Refining a minibinder against an AsnC family transcriptional regulator

The starting design is a 70-residue minibinder that lays its second and third helices against an AsnC family transcriptional regulator from Psychroflexus. All structures and outcomes here come from comparing computed predictions, not from measurement.

Target sequence, possibly a single domain of the protein: MLDVTDKKILNILSKDARAPLKQIGNECNMSPTAVHLRVKKLEEQKIITGSKSVIDTYLLGYQTQSFIGIYFNKANIYRKVSQALYKIDEVVECNYTTGNFSLLVKVICKDNKHLTEVLSNKIQTIDGVARTETFICLEQTFTREIEF

Starting binder: GPHFDSIEEMRQWARDNRAEIRRRAAEPPKGGPIILNMIENAMAALERTDNERLARRAIAQIIDLRDMLQ

On binder helix 2, I34 rests against target L119, S120 and Q124, I35 meets T116, and M38 lies among L115, T116, T134 and I136. Binder N37 and N41 both hydrogen bond to the backbone of T134, in a target strand. On helix 3, R53 and R57 form salt bridges with E139 in a target loop, while Q61, D64, L65 and M68 gather around N112 in a target helix.

The binder bearing I34V+N41Q+R53E+A58I is predicted to stick far worse than the starting design. No reliable bound arrangement emerges, so the explanation must be inferred from the old contacts. R53E puts a negative charge where target E139 had a positive partner, and I34V shortens the side chain that reached target L119.

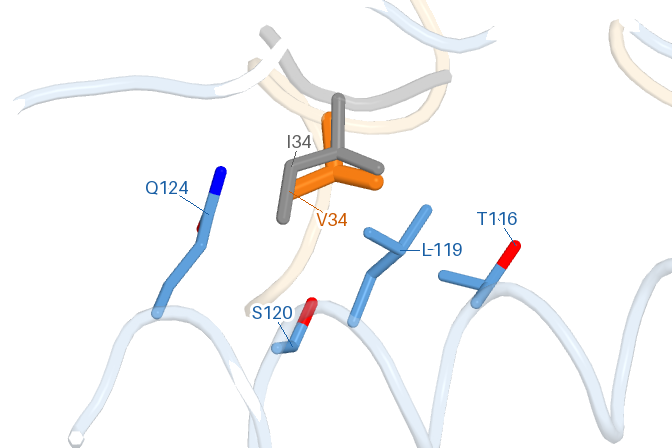
Binder I34V, with the old side chain gray, the new one orange, and target T116, L119, S120 and Q124 blue. Dashes in these pictures mark polar contacts in a single prediction; a bond that most other predictions lack is treated as absent in the text.

Judged against the starting design, N37T+A45Y+R57L+Q61H confers diminished predicted binding. Binder T37 loses the backbone hydrogen bond to target T134, and L57 still touches target L138 but gives up arginine's polar bonds. H61 preserves glutamine's contacts, and Y45 adds packing against target L138, apparently too little to compensate.

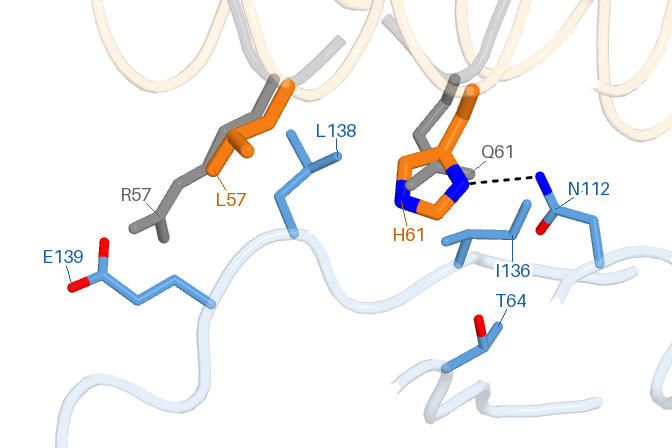
Binder Q61H and R57L with target T64, N112, I136, L138 and E139.

For the N37R+R53H+D64T variant, the computed verdict is a greatly impaired binder, with no dependable placement on the target. The original residues bonded to target T134, E139 and N112 respectively, so three separate polar anchors are probably disturbed at once.

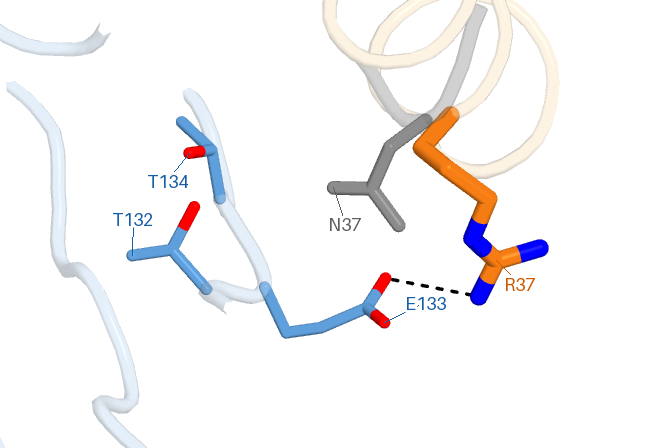
Binder N37R with target T132, E133 and T134.

The binder bearing N37T+N41R+L54V is expected to hold far more weakly than the start, and its position is uncertain. Both asparagines that bonded to the backbone of target T134 are gone. Threonine may be too short, and arginine too long, to replace them.

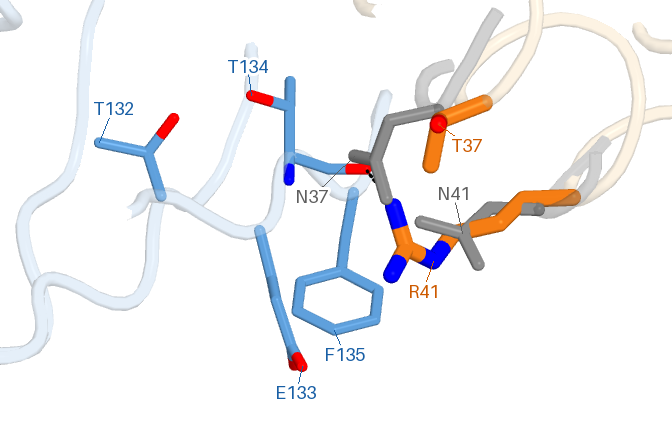
Binder N41R and N37T with target T132 through F135.

Compared with the start, M38I+R57L+Q61H confers improved predicted binding and becomes the best design so far. Binder I38 retains target T134 and I136 while releasing L115 and T116. L57 again trades polar bonds for packing alone, H61 keeps the hydrogen bond to target N112, and A58 settles against target L138. The same mutations at 57 and 61 lost alongside N37T+A45Y, which suggests that the difference lies in the less flexible isoleucine, in keeping N37 and A45, or both.

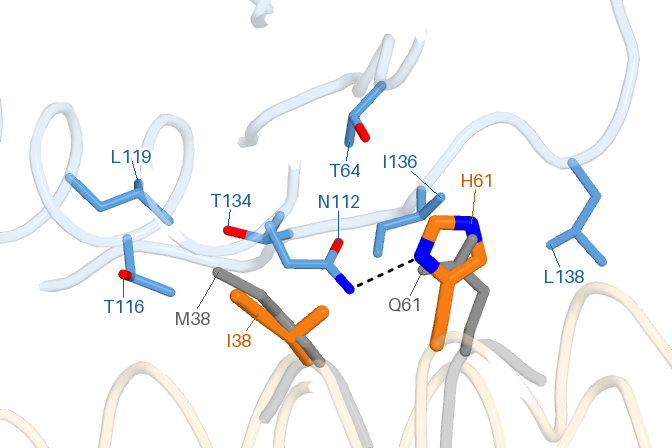
Binder M38I and Q61H with target residues including N112, T134 and I136.

For N37L+I38H+L57M+M68Q, the modelled verdict is a much poorer binder than this new best, without a credible docking position. Leucine at 37 has no side-chain group to bond with the target strand, and histidine at 38 brings a polar ring to the nonpolar target I136.

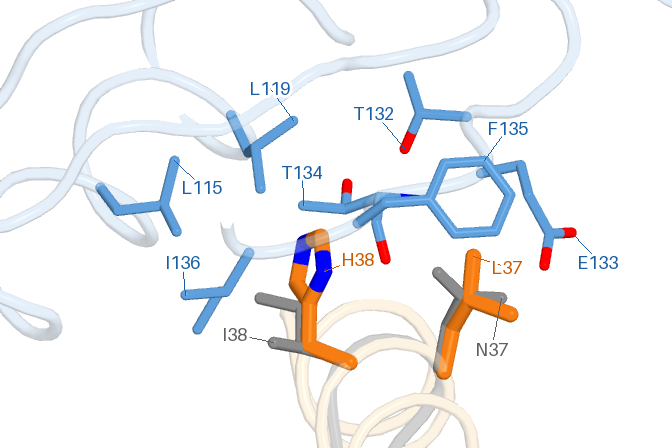
Binder I38H and N37L, laid onto the earlier design's pose, near target L115, L119 and T132 through I136.

The binder bearing I38A+A45L+A58L+L65S is predicted to stick far worse, and cannot be placed with confidence. Shrinking 38 and 65 probably removes packing against target I136 and N112, while two new leucines may crowd target L138.

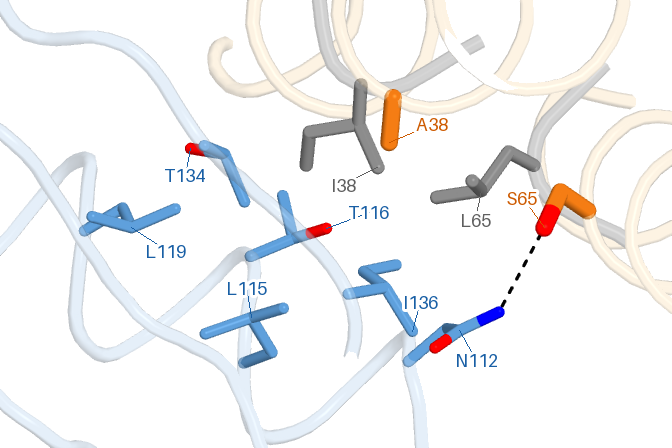
Binder I38A and L65S with target N112, L115, T116, L119, T134 and I136.

Judged against the best design so far, G31R+I34A+I38L+H61L sharply reduces predicted binding and leaves the complex ill-defined. Alanine at 34 would offer target L119 little surface, and leucine at 61 cannot reproduce the hydrogen bond to target N112.

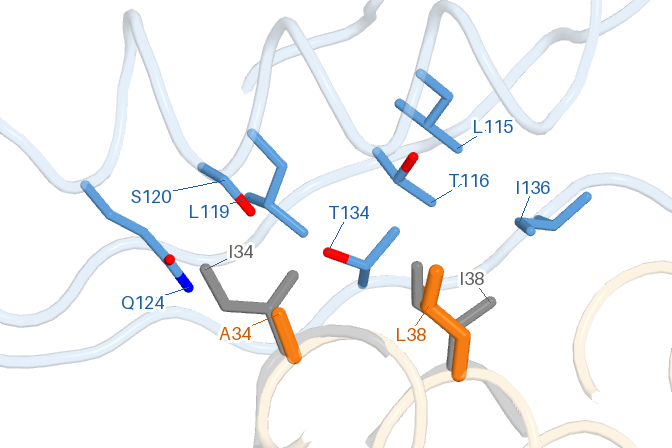
Binder I38L and I34A with target residues including L119, Q124, T134 and I136.

The R53H+L57H+A58I+M68T variant is computed to be a severely impaired binder, again with no trustworthy arrangement. Mostly neutral histidine is probably a poor substitute for R53 opposite target E139, and threonine lacks the reach that let M68 span target N112, K113 and T116.

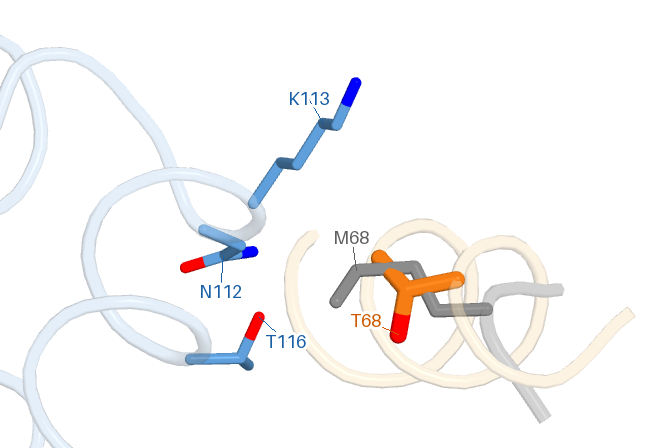
Binder M68T with target N112, K113 and T116.

With N37Q+I38V+D64L, the binder is expected to stick far worse, and its placement is unresolved. The first two mutations are conservative but alter side-chain length at the target strand. The third removes a hydrogen-bonding partner of target N112, a plausible further cost.

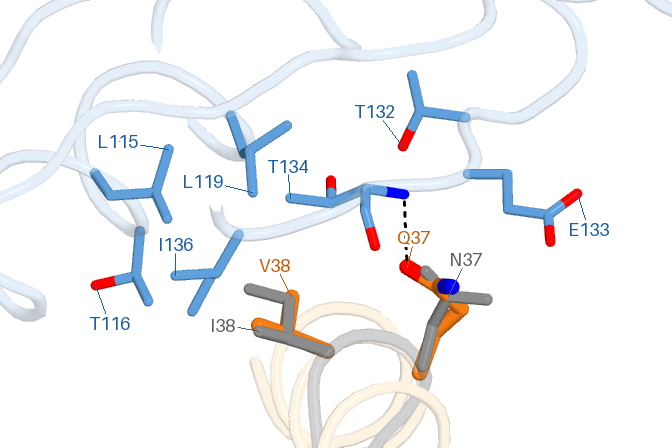
Binder I38V and N37Q with target residues including E133, T134 and I136.

Against the same best design, N37Y+R53S+L54F greatly diminishes modelled binding and yields no convincing complex. Serine cannot supply the salt bridge to target E139, and aromatic rings may fit poorly where binder N37 met the strand and L54 met E139.

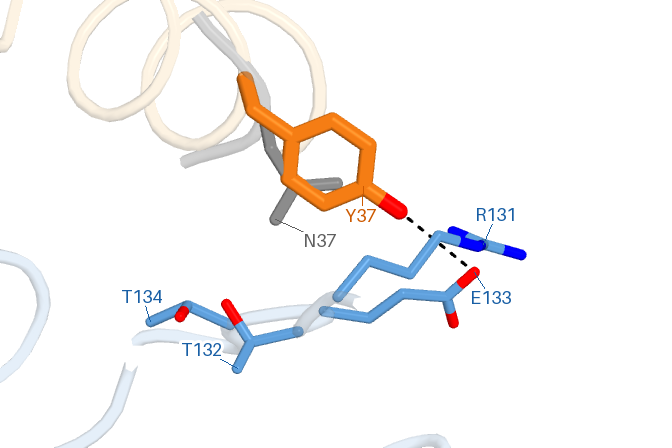
Binder N37Y with target R131 through T134.

For R53Q+L57K+L65Q, the predicted verdict is an impaired binder. K57 gains a hydrogen bond to the backbone of target L138, and Q65 gains one to target T116, but Q53 no longer holds target E139. The added bonds may not repay the lost salt bridge and the cost of taking polar groups out of water.

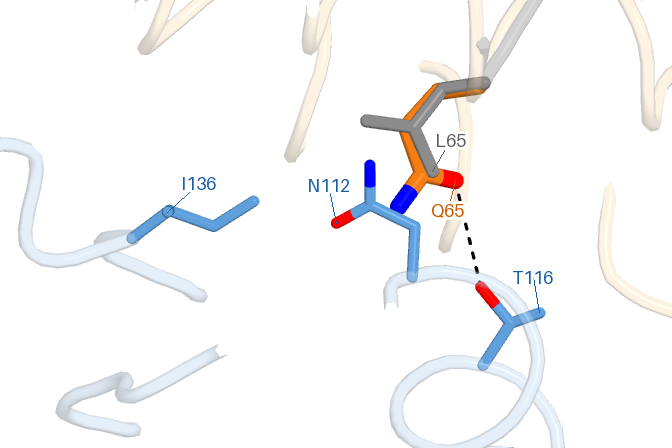
Binder L65Q with target N112, T116 and I136.

The binder bearing P28Q+G31L+M68Q is predicted to stick better, and all three mutations are carried forward. Q68 gives up methionine's contact with target N112, stays against K113 and T116, and adds a hydrogen bond to T116. L31 only grazes the target, and Q28 makes no lasting contact. An amide suits this polar patch and may explain the gain, although its effect is not isolated.

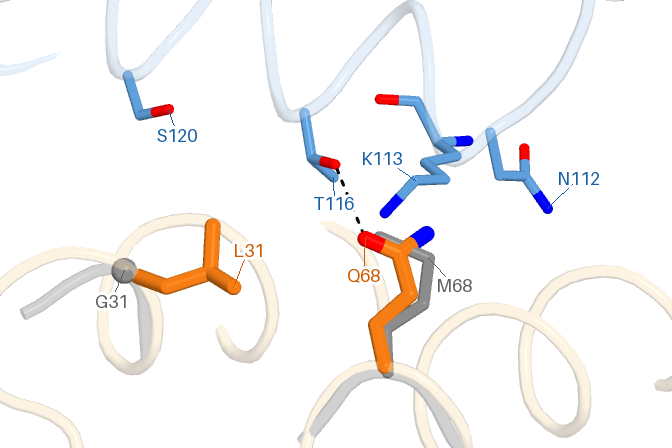
Binder M68Q and G31L with target N112, K113, T116 and S120.

Judged against that design, S6T+K30H+A42L+D67A confers improved computed binding and becomes the best design so far. Two previously unengaged binder positions join the interface: H30 hydrogen bonds to the backbone of target S120, and L42 lays a nonpolar side chain against target I136. These are the likelier contributors, since T6 and A67 make no persistent contact.

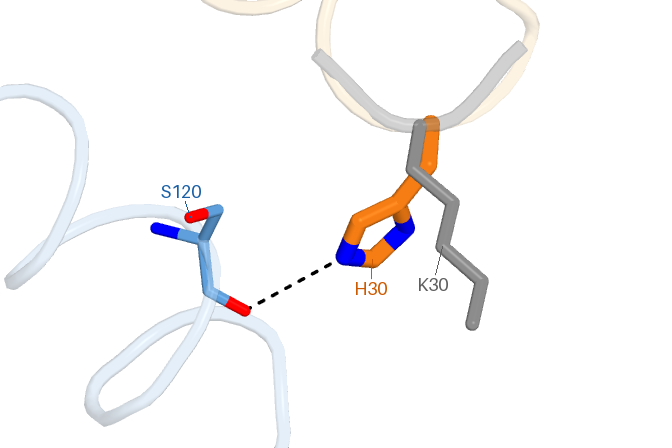
Binder K30H with target S120.

For L57R+A58S+D64I, the computed verdict is a far weaker binder. R57 recovers its backbone bond to target L138 but not its original salt bridge, while S58 loses most of alanine's contact with L138. I64 touches target N112 without bonding to it, and binder Q68 loses packing against target T116. A polar group at a nonpolar contact, together with the reverse, may explain the decline.

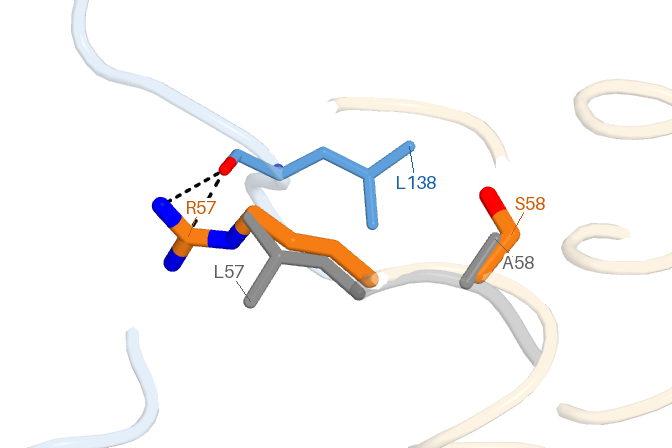
Binder L57R and A58S with target L138.

The binder bearing N37Q+A60R+H61Q is predicted to stick far worse. Q37 keeps the strand contacts and R60 finds no steady partner, but Q61 loses histidine's hydrogen bond to target N112. Binder N41 and A58 also lose packing against target F135 and L138. Glutamine at 61 made that hydrogen bond in the starting design, so its fit seems to depend on its neighbours.

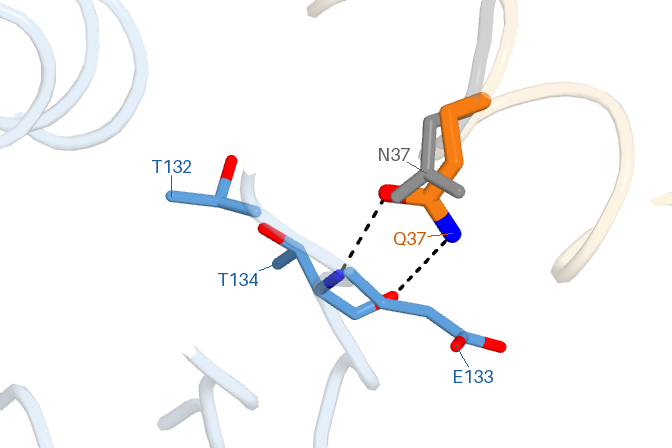
Binder N37Q with target T132, E133 and T134.

Relative to the best design so far, I35R+L57F+A58L confers much weaker predicted binding, with no reliable docking. Larger residues at 57 and 58 may crowd target L138, while arginine brings a charge to where I35 rested on target T116.

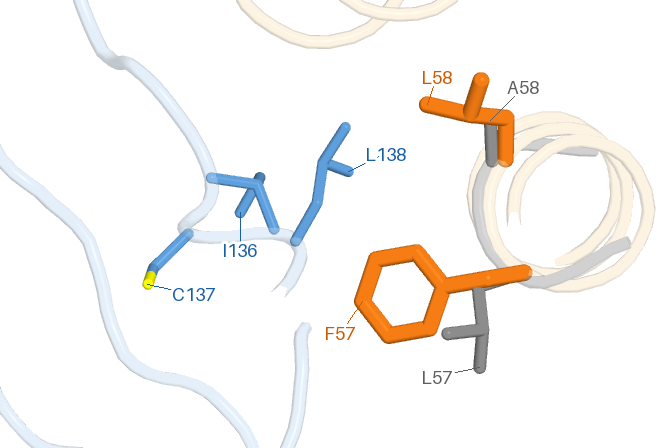
Binder L57F and A58L with target I136, C137 and L138.

The N37Q+N41Q+L54I+Q68M variant is modelled as an impaired binder. Q37 still bonds to the backbone of target T134, but Q41 switches to target E133, and M68 forfeits the hydrogen bond to target T116. I54 gains contact with target L138 as A58 loses it. The altered hydrogen bonding is a plausible cause.

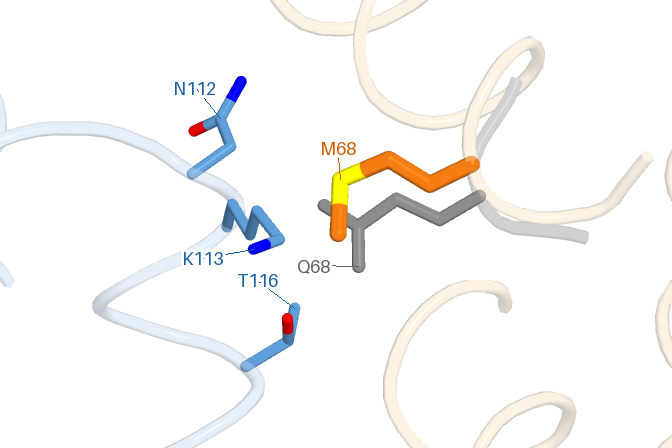
Binder Q68M with target N112, K113 and T116.

The binder bearing L31V+I34T+I38V+D64N is expected to stick far worse. T34 keeps target L119 and bonds to Q124 but loses S120, and binder Q68 loses packing against target T116. V38 and N64 retain their partners. Smaller side chains may bury less nonpolar surface, but the contacts do not explain so large a decline.

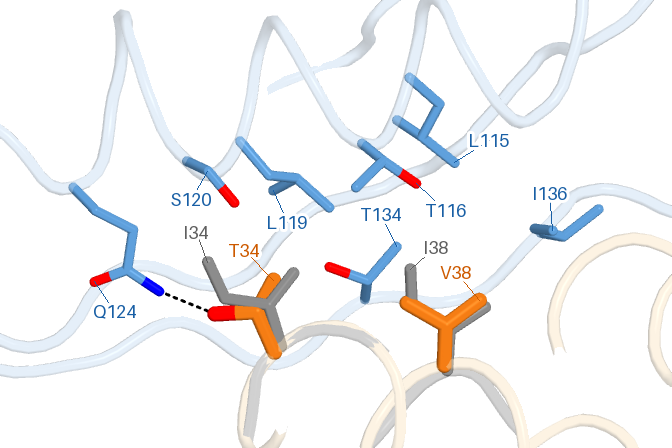
Binder I38V and I34T with target residues including L119, S120, Q124, T134 and I136.

The best design overall combines M38I+R57L+Q61H, P28Q+G31L+M68Q and S6T+K30H+A42L+D67A. It is predicted to bind far better than the start, with a confidently modelled interface.

Final binder: GPHFDTIEEMRQWARDNRAEIRRRAAEQPHLGPIILNIIENLMAALERTDNERLARLAIAHIIDLRAQLQ

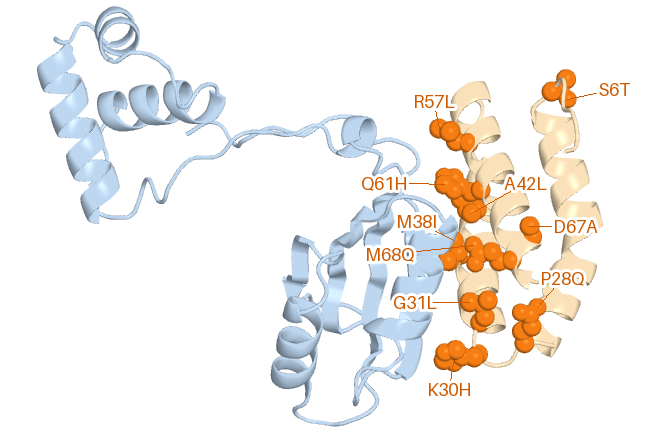
The final complex, with the target pale blue, the binder pale orange, and side chains that differ from the start as orange spheres.

The predictions favor a binder with a nonpolar centre: isoleucines at 34, 35 and 38 and leucine at 42, covering the target surface around T116, L119, T134 and I136. Around it they favor polar groups of the right reach. These are asparagines at 37 and 41 for the backbone of target T134, H61 and D64 for target N112, Q68 for target T116, H30 for the backbone of target S120, and a positive R53 for target E139. Leucines at 54 and 65 add packing, and a small alanine at 58 accommodates target L138.

The predictions disfavor shrinking the central isoleucines, enlarging A58 or making it polar, and replacing N37, N41, R53 or D64, although these changes all came with other mutations. Extra hydrogen bonds do not ensure a predicted gain. The favored designs add contacts while leaving those anchors in place.